Minibinder design against a Waddliaceae GCN5-related N-acetyltransferase

The target is a GCN5-related N-acetyltransferase from Waddliaceae, possibly a single domain of it.

Target sequence: MAENMQLKFKRLDNSIECIGFDCGEEALNKFLSLRALTEMSQRLSVTTVALDQRTASIIGFYSISPTQIAKESLSKREGRGVPYDLVPGIRIGRLAISKKYQGKGFGAKLLRHALQKCLKISEEFGGRVVVVDAKNEMVAAFYERYGFKSIKDDPLVFVLKVSTLVKIENKGDTI

Starting binder sequence: MEEVIDLDDVEEVISAVYVPSAGETLGLVRIKGKIRIAIYSEGEFYYDVDDKKQEELLKYFKKAKEEAAKQ

Modelled complex:
């Protein structure tokens, strides 16, 4: 299903029709249609969409924003060498796939694109970790497959060191 | 009179448009069984309960949709 489709990633703008996007979570559907562009104008988050090039349908989207994580919430390995109490990071605050495209590997493609963007941002701005929120065990298992680990005190918040992404890119391996 | 609402109270999003000059999004939505123009601005979601104001907002919404389509 996903293997032969042409994907186009772009920053959300006013030309993109968001009505009709349905990932099965109304809060995420409504975020895309009602909040995403306004949040971008306020510099609260940046939303990227993945489009089916043939139909212009939204396959999925993710949103990123700056964040900080208390060093004491991280493992020693994740916090090692950071001389700050608050560890700078990049949050992927939302990641959603349209029902029409679910179960076909598009979630992995979307996450890979988001992680590559986080790596690029870290090169220009900083950011030691990527942070995600997992609202249920199925979402948590998805992120754990990619090397994310929950923080102490909050089993629903997961982190991945940006240095892990650098190592993957240097080997030329798939994330 | 404007009423702040939770996004969870929106039963359906029929249409929406971002208005760059105002920095806000207008939604044509169903709330409590009625179709309303609601506004997302400055972290709050709200609508005017006055039907006459809603008629004016609908005209504004339609104009905003036309302007967005010209880009």
């Amino acid at each position: 299903m996903a293997e032969n489709m042409q994907l186009k990633f772009k920053r959300l703008d006013n030309s993109i029709e968001c009505i009709g996007f349905d990932c099965g979570e109304e809060a995420l559907n409504k975020f895309l249609s009602l909040r995403a562009l306004t949040e971008m104008s306020q510099r609260l988050s940046v939303t990227t969409v993945a489009l089916d090039q043939r139909t212009a349908s939204i396959i999925g989207f993710y949103s990123i924003s700056p964040t900080q994580i208390a060093k004491e919430s991280l493992s020693k390995r994740e916090g090692r060498g950071v001389p700050y109490d608050l560890v700078p990071g990049i949050r992927i605050g939302r990641l959603a796939i349209s029902k029409k495209y679910q179960g076909k590997g598009f979630g992995a493609k979307l996450l890979r694109h988001a992680l590559q963007k986080c790596l690029k941002i870290s090169e220009e701005f900083g950011g030691r970790v990527v942070v995600v929120d997992a609202k249920n065990e199925m979402v948590a298992a998805f992120y754990e497959r990619y090397g994310f680990k929950s923080i102490k005190d909050d089993p629903l918040v997961f982190v991945l060191k940006v240095s892990t992404l650098v190592k993957i890119e240097n080997k030329g391996d798939t994330i | 009179m404007e009423e702040v609402i939770d996004l969870d109270d929106v039963e359906e999003v029929i249409s929406a448009v971002y208005v760059p000059s105002a920095g806000e999004t207008l939604g044509l939505v169903r709330i409590k069984g009625k179709i309303r123009i609601a506004i997302y601005s400055e972290g709050e979601f709200y609508y005017d309960v006055d039907d006459k104001k809603q008629e004016e907002l609908l005209k504004y919404f339609k104009k905003a949709k036309e302007e967005a389509a010209k880009q």

All structures here are computer models, and all binding effects are predicted from them rather than measured.

Trial 1. The edit is isoleucine in place of Gly27, a third-strand binder residue that grazes the target's Leu34. Predicted affinity decreases sharply, and the starting design remains the current lead. The models give no reliable placement for the binder, possibly because a branched side chain crowds the space that glycine leaves for Leu34.

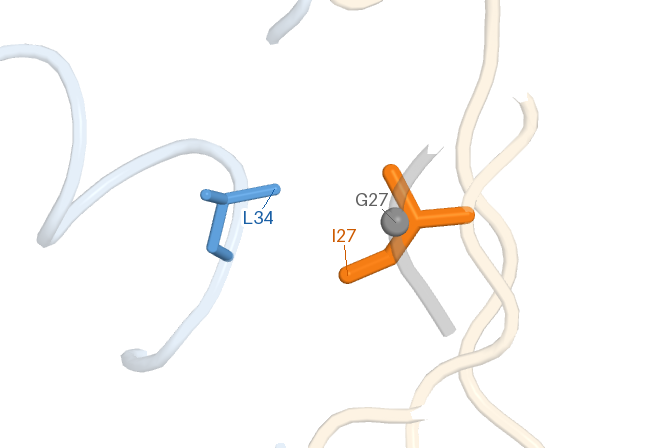
Isoleucine in place of Gly27 near the target's Leu34, with the old residue gray, the new one orange and the target blue. Each close-up shows one of several predicted models, with close polar atoms joined by dashes; only those that persist from model to model count as bonds in the text.

Trial 2. Isoleucine goes in place of Val10, a binder loop residue that rests against the target's Lys30 and hydrogen-bonds to it through the backbone. Predicted affinity is essentially unchanged, so valine stays. Ile10 keeps both interactions, and the binder's Phe45 now meets the target's Arg35. Either branched side chain seems adequate against the lysine's hydrocarbon stem.

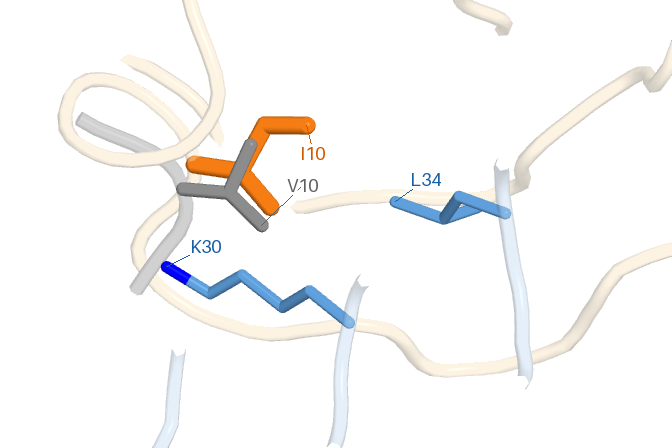
Isoleucine in place of Val10, with the target's Lys30 and Leu34.

Trial 3. The binder's second strand takes serine in place of Ala16, which lightly touches the target's Ile19, Ser33 and Leu34. The predicted effect is neutral, and the edit is set aside. Ser16 hydrogen-bonds to the backbone of Ser33, and the binder's Leu7 gains contact with Leu34. The new bond may only repay the cost of drawing a hydroxyl out of water.

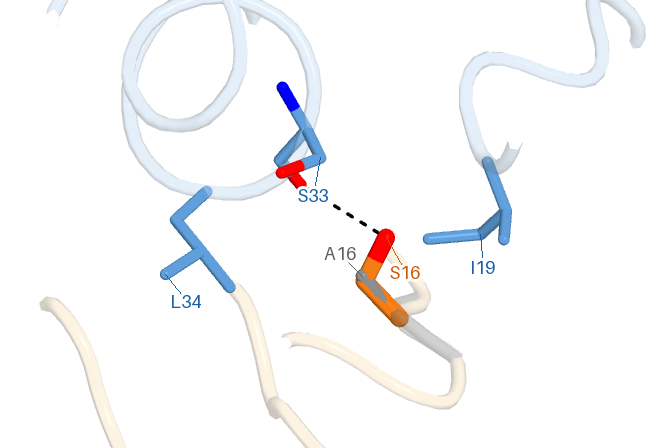
Serine in place of Ala16, with the target's Ile19, Ser33 and Leu34.

Trial 4. Glutamate is tried in place of Ala22, a binder loop residue with no lasting target contact. Predicted affinity holds level, and the current lead stands. Glu22 finds no steady partner either, so its charge probably remains in solvent.

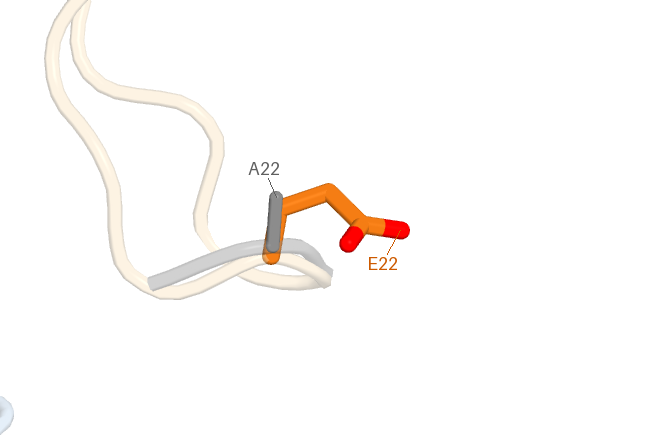
Glutamate in place of Ala22, with no target residue near enough to draw.

Trial 5. The edit puts threonine in place of Gly23, which sits in the binder's third strand and brushes the target's Thr38 and Ser41. No appreciable change in affinity is expected, and glycine is retained. Thr23 also reaches the target's Gln42, but all its contacts are faint, suggesting room for a small side chain and little reward for it.

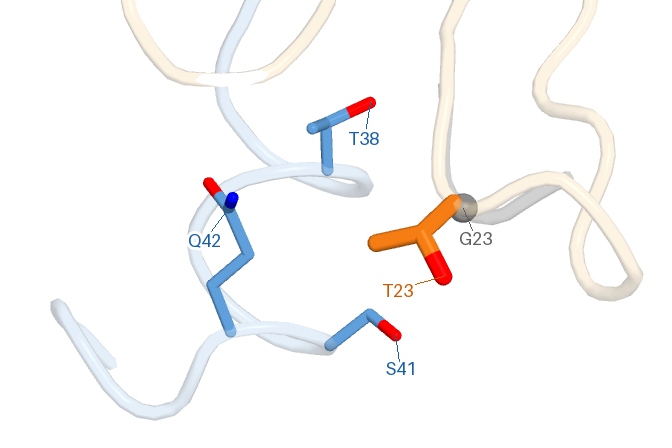
Threonine in place of Gly23, with the target's Thr38, Ser41 and Gln42.

Trial 6. The binder receives glutamate in place of Val13, lysine in place of Glu24 and alanine in place of Tyr40, in its second, third and fourth strands. On the target, Val13 lies against Ile19 and Leu34, Glu24 grazes Thr38, and Tyr40 covers Arg35 and Thr38 while hydrogen-bonding to Arg35. The predicted effect is strongly negative, and none is kept. No dependable binding arrangement emerges. Putting charge against hydrophobic residues and removing the tyrosine ring are both plausible causes, but the trial cannot separate the edits.

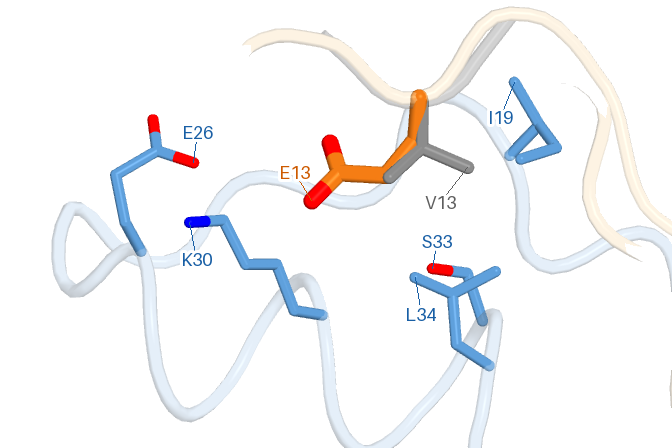
Glutamate in place of Val13, with the target's Ile19, Glu26, Lys30, Ser33 and Leu34.

Trial 7. This trial combines alanine in place of Thr25, phenylalanine in place of Tyr40 and glycine in place of Glu42. Thr25, in the binder's third strand, contacts the target's Leu34 and hydrogen-bonds to Thr38 through both side chain and backbone. Tyr40 bonds to the target's Arg35, and the loop residue Glu42 skims its Gln42. The set is expected to reduce affinity and is dropped. The binder's position becomes uncertain. Losing the threonine and tyrosine hydroxyls could be responsible, though a more flexible loop might contribute.

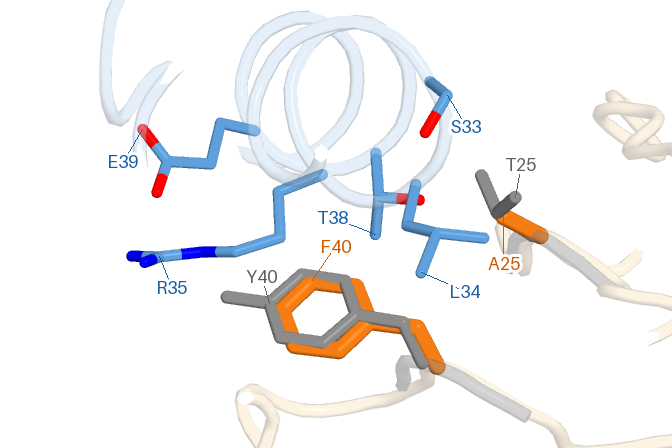
Phenylalanine in place of Tyr40 and alanine in place of Thr25, with the target's Ser33, Leu34, Arg35, Thr38 and Glu39.

Trial 8. Valine goes in place of the binder's Ala16, whose methyl group just reaches the target's Ile19, Ser33 and Leu34. Predicted affinity decreases, so alanine stays. Val16 makes fuller contact with Ile19 and Ser33, which does not itself explain the loss. Since serine is tolerated, the site may be too tight for a branched side chain.

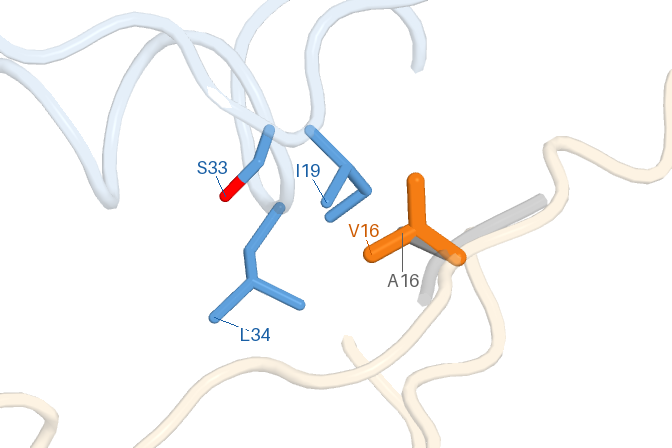
Valine in place of Ala16, with the target's Ile19, Ser33 and Leu34.

Trial 9. The edit is asparagine in place of Glu42, the binder loop residue in glancing contact with the target's Gln42. Predicted affinity increases, and this design becomes the current lead. Asn42 forms a hydrogen bond to that glutamine. A short, neutral amide can both donate and accept such bonds, which probably suits this partner better than a longer, charged side chain.

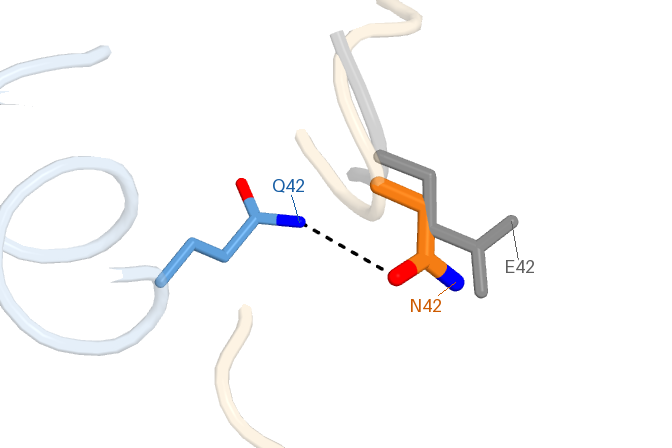
Asparagine in place of Glu42, with the target's Gln42.

Trial 10. The binder takes phenylalanine in place of Leu7, phenylalanine in place of Val13 and leucine in place of Glu24. The loop residue Leu7 leans on the target's Arg35 and makes a backbone hydrogen bond to Lys30, while Val13 contacts the target's Leu34 and Glu24 brushes its Thr38. A large reduction in affinity is expected, and the current lead is unchanged. The models fail to settle on a complex. The rings may be too bulky beside the target's helical surface, but no edit can be blamed individually.

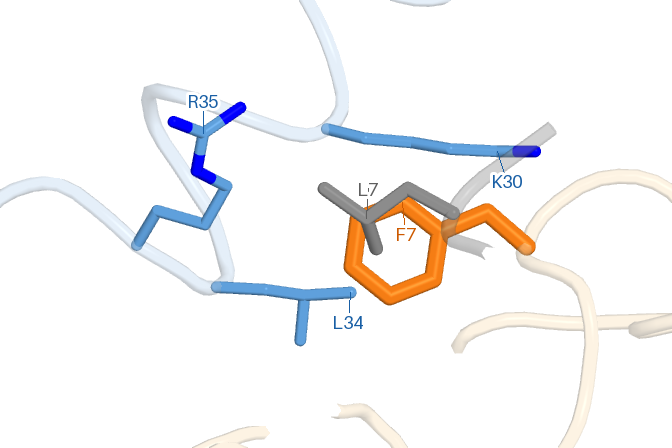
Phenylalanine in place of Leu7, with the target's Lys30, Leu34 and Arg35.

Trial 11. Serine is tried in place of Tyr18, in the binder's second strand. The tyrosine lies across the target's Asn14, Leu37, Thr38 and Ser41, hydrogen-bonding to Ser41 and, through its backbone, to Asn14. Predicted affinity decreases steeply, and the edit is discarded. Ser18 holds on to the backbone bond and the Leu37 contact only, and the binder's Ala68 now meets Asn14. Serine is probably too small to cover this patch.

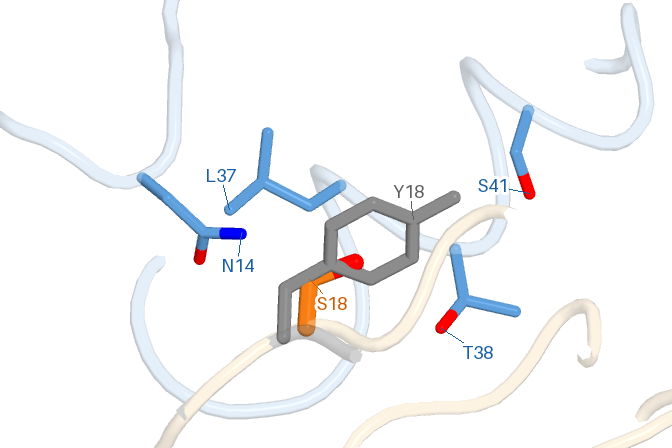
Serine in place of Tyr18, with the target's Asn14, Leu37, Thr38 and Ser41.

Trial 12. The edits are alanine in place of Val13, methionine in place of Tyr18 and tyrosine in place of Gly23. On the target, Val13 touches Leu34, Tyr18 spans Asn14, Leu37, Thr38 and Ser41, and Gly23 grazes Thr38 and Ser41. The predicted effect is negative, so none carries forward. Ala13 loses Leu34 and only skims Ile19 and Ser33. Met18 covers much of the same patch without bonding to Ser41, and Tyr23 rests on Ser41 and Gln42. The binder's Ala68 gains contact with Asn14, while its Tyr40 loses a hydrogen bond that the current lead makes to the target's Glu39. The losses apparently outweigh the gains, though each edit's share is unknown.

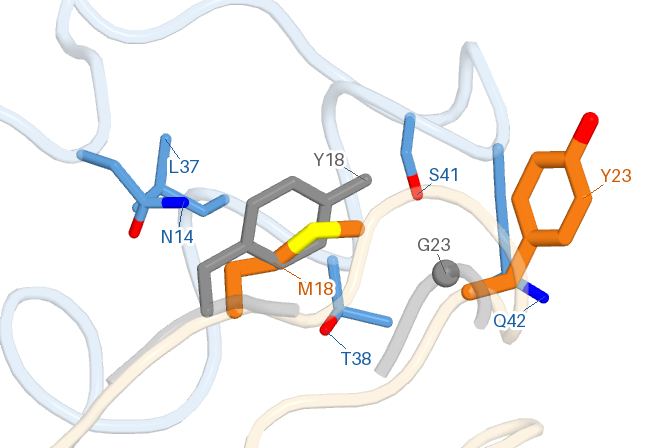
Methionine in place of Tyr18 and tyrosine in place of Gly23, with the target's Asn14, Leu37, Thr38, Ser41 and Gln42.

Trial 13. This trial has phenylalanine in place of Val17, lysine in place of Phe45 and glutamate in place of Lys65. The binder's second-strand Val17 and helical Lys65 lightly touch the target's Asn14 and Glu17 respectively, while its fifth-strand Phe45 sits against the target's Leu34. Predicted affinity decreases greatly, and the set is dropped. No trustworthy placement is found. Lysine would be a poor partner for Leu34, and Glu65 could repel Glu17, but neither explanation is tested alone.

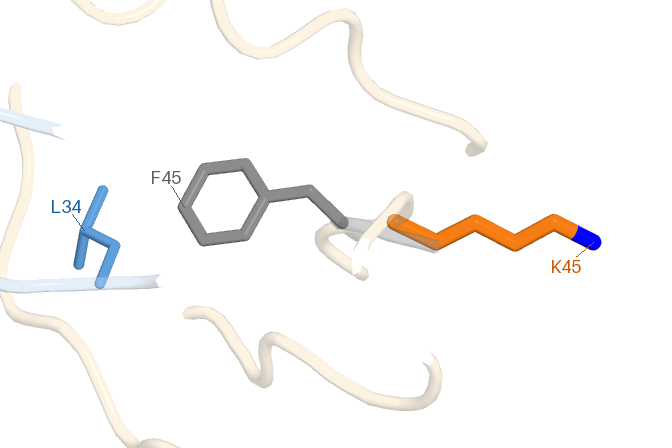
Lysine in place of Phe45, with the target's Leu34.

Trial 14. The binder gets phenylalanine in place of Tyr18, whose ring lies over the target's Asn14, Leu37, Thr38 and Ser41 and whose hydroxyl bonds to Ser41. The edit is expected to enhance affinity and joins Asn42 in the current lead. Phe18 preserves the backbone bond to Asn14 and the packing against the other residues, but gives up the Ser41 bond. Taken with the serine result, this suggests that the ring matters most and the hydroxyl costs more to bury than it returns.

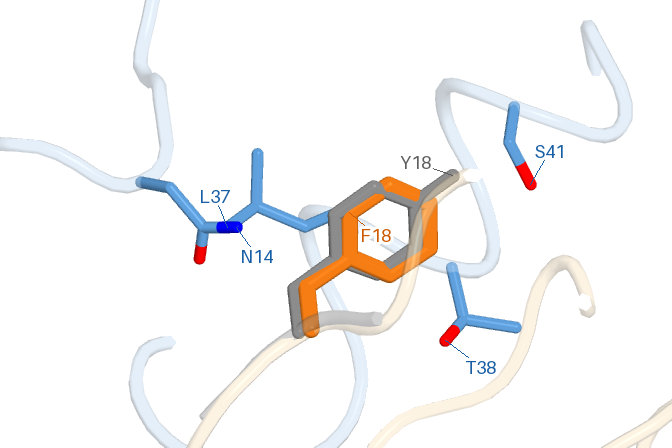
Phenylalanine in place of Tyr18, with the target's Asn14, Leu37, Thr38 and Ser41.

Trial 15. The binder receives glutamate in place of Leu7, isoleucine in place of Val10 and methionine in place of Glu24. Leu7 and Val10 make backbone hydrogen bonds to the target's Lys30 and lean on its Arg35 and Lys30 respectively, while Glu24 grazes its Thr38. The predicted effect is positive, and all three enter the current lead. Glu7 keeps its backbone bond, lies along Lys30 and forms a salt bridge with Arg35. Ile10 and Met24 repeat their predecessors' contacts, and the binder's Phe45 again reaches Arg35. Ile10 alone is neutral in trial 2, so the charge pairing is a plausible source of the gain, although Glu7 is never isolated.

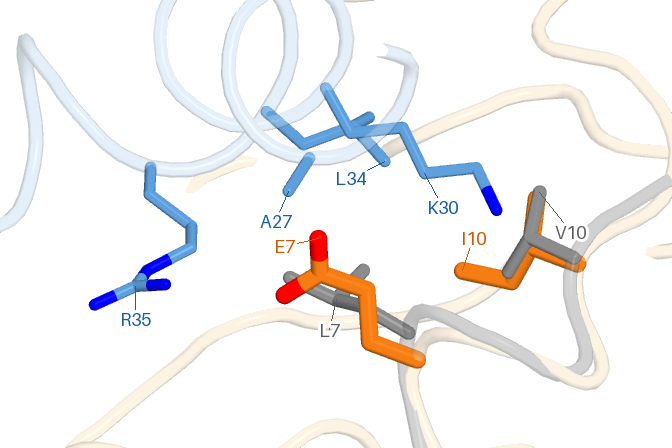
Glutamate in place of Leu7 and isoleucine in place of Val10, with the target's Ala27, Lys30, Leu34 and Arg35.

Trial 16. Valine goes in place of the binder's Phe45, which now rests against the target's Leu34 and Arg35. Predicted affinity decreases sharply, so phenylalanine stays. Val45 has no lasting target contact, and the binder's Tyr40 loses its packing against the target's Glu39, although Val13 regains the target's Ile19. Hydrophobic character alone seems insufficient here without the reach of the ring.

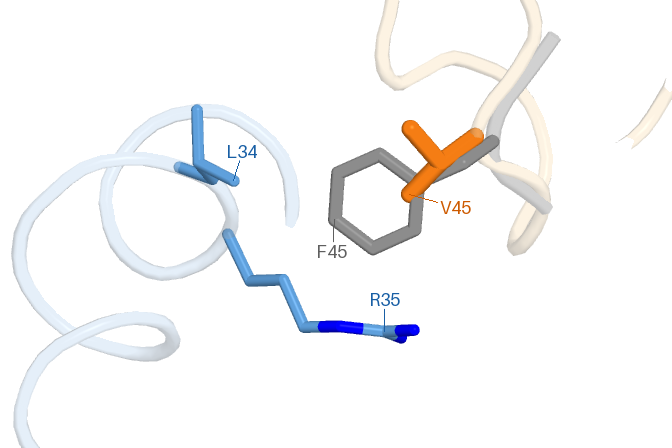
Valine in place of Phe45, with the target's Leu34 and Arg35.

Trial 17. The edit is proline in place of Ile35, a fourth-strand binder residue with no persistent target contact. The predicted effect is negligible, and the current lead stands. Pro35 also stays clear of the target. Proline often disrupts strands, but any local distortion apparently spares the modelled interface.

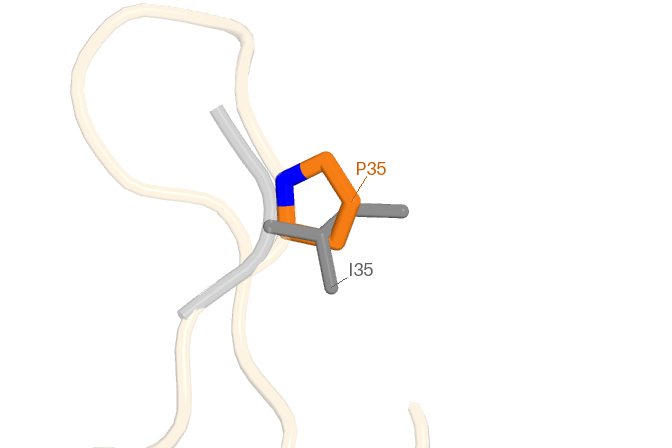
Proline in place of Ile35, with no target residue close enough to draw.

The best design overall comes from trial 15 and carries Glu7, Ile10, Phe18, Met24 and Asn42. Its predicted affinity is far higher than that of the starting design, and its interface is modelled with confidence.

Final binder sequence: MEEVIDEDDIEEVISAVFVPSAGMTLGLVRIKGKIRIAIYSNGEFYYDVDDKKQEELLKYFKKAKEEAAKQ

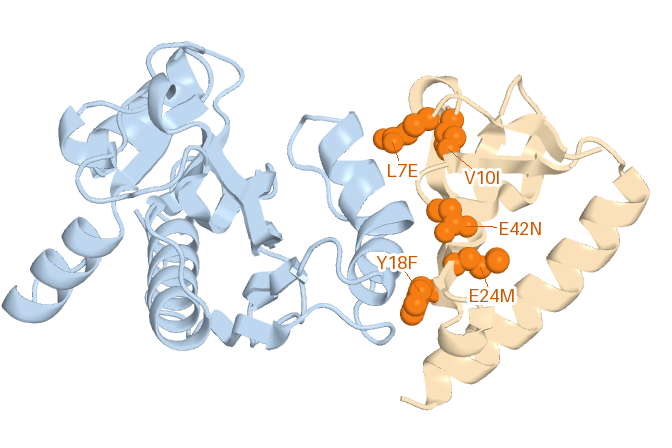
The final complex, with the target pale blue, the binder pale orange and the side chains that differ from the start as orange spheres.

The predictions favor a binder that covers the target's helical surface from Lys30 to Gln42 with well-fitted hydrophobic side chains and selected polar partners. Phenylalanine is preferred at binder position 18, over the target's Leu37, Thr38 and Ser41, and at position 45, against its Leu34 and Arg35. Backbone hydrogen bonds link binder positions 7 and 10 to the target's Lys30, and position 18 to its Asn14. Valine or isoleucine suits position 10, and asparagine at position 42 pairs with the target's Gln42.

Other preferences rest on contacts and combined edits, so they are less certain. They are the binder's Glu7 opposite the target's Arg35, Val13 against Leu34, Thr25 bonded to Thr38 and the backbone of Leu34, and Tyr40 bonded to Arg35 and Glu39.

The predictions argue against shrinking the binder's rings at positions 18 and 45, or placing branched side chains at Ala16 and Gly27, both close to the target's Leu34. An added contact or hydrogen bond does not by itself raise predicted affinity, and the single edits tried at binder positions 22, 23 and 35 offer no expected gain.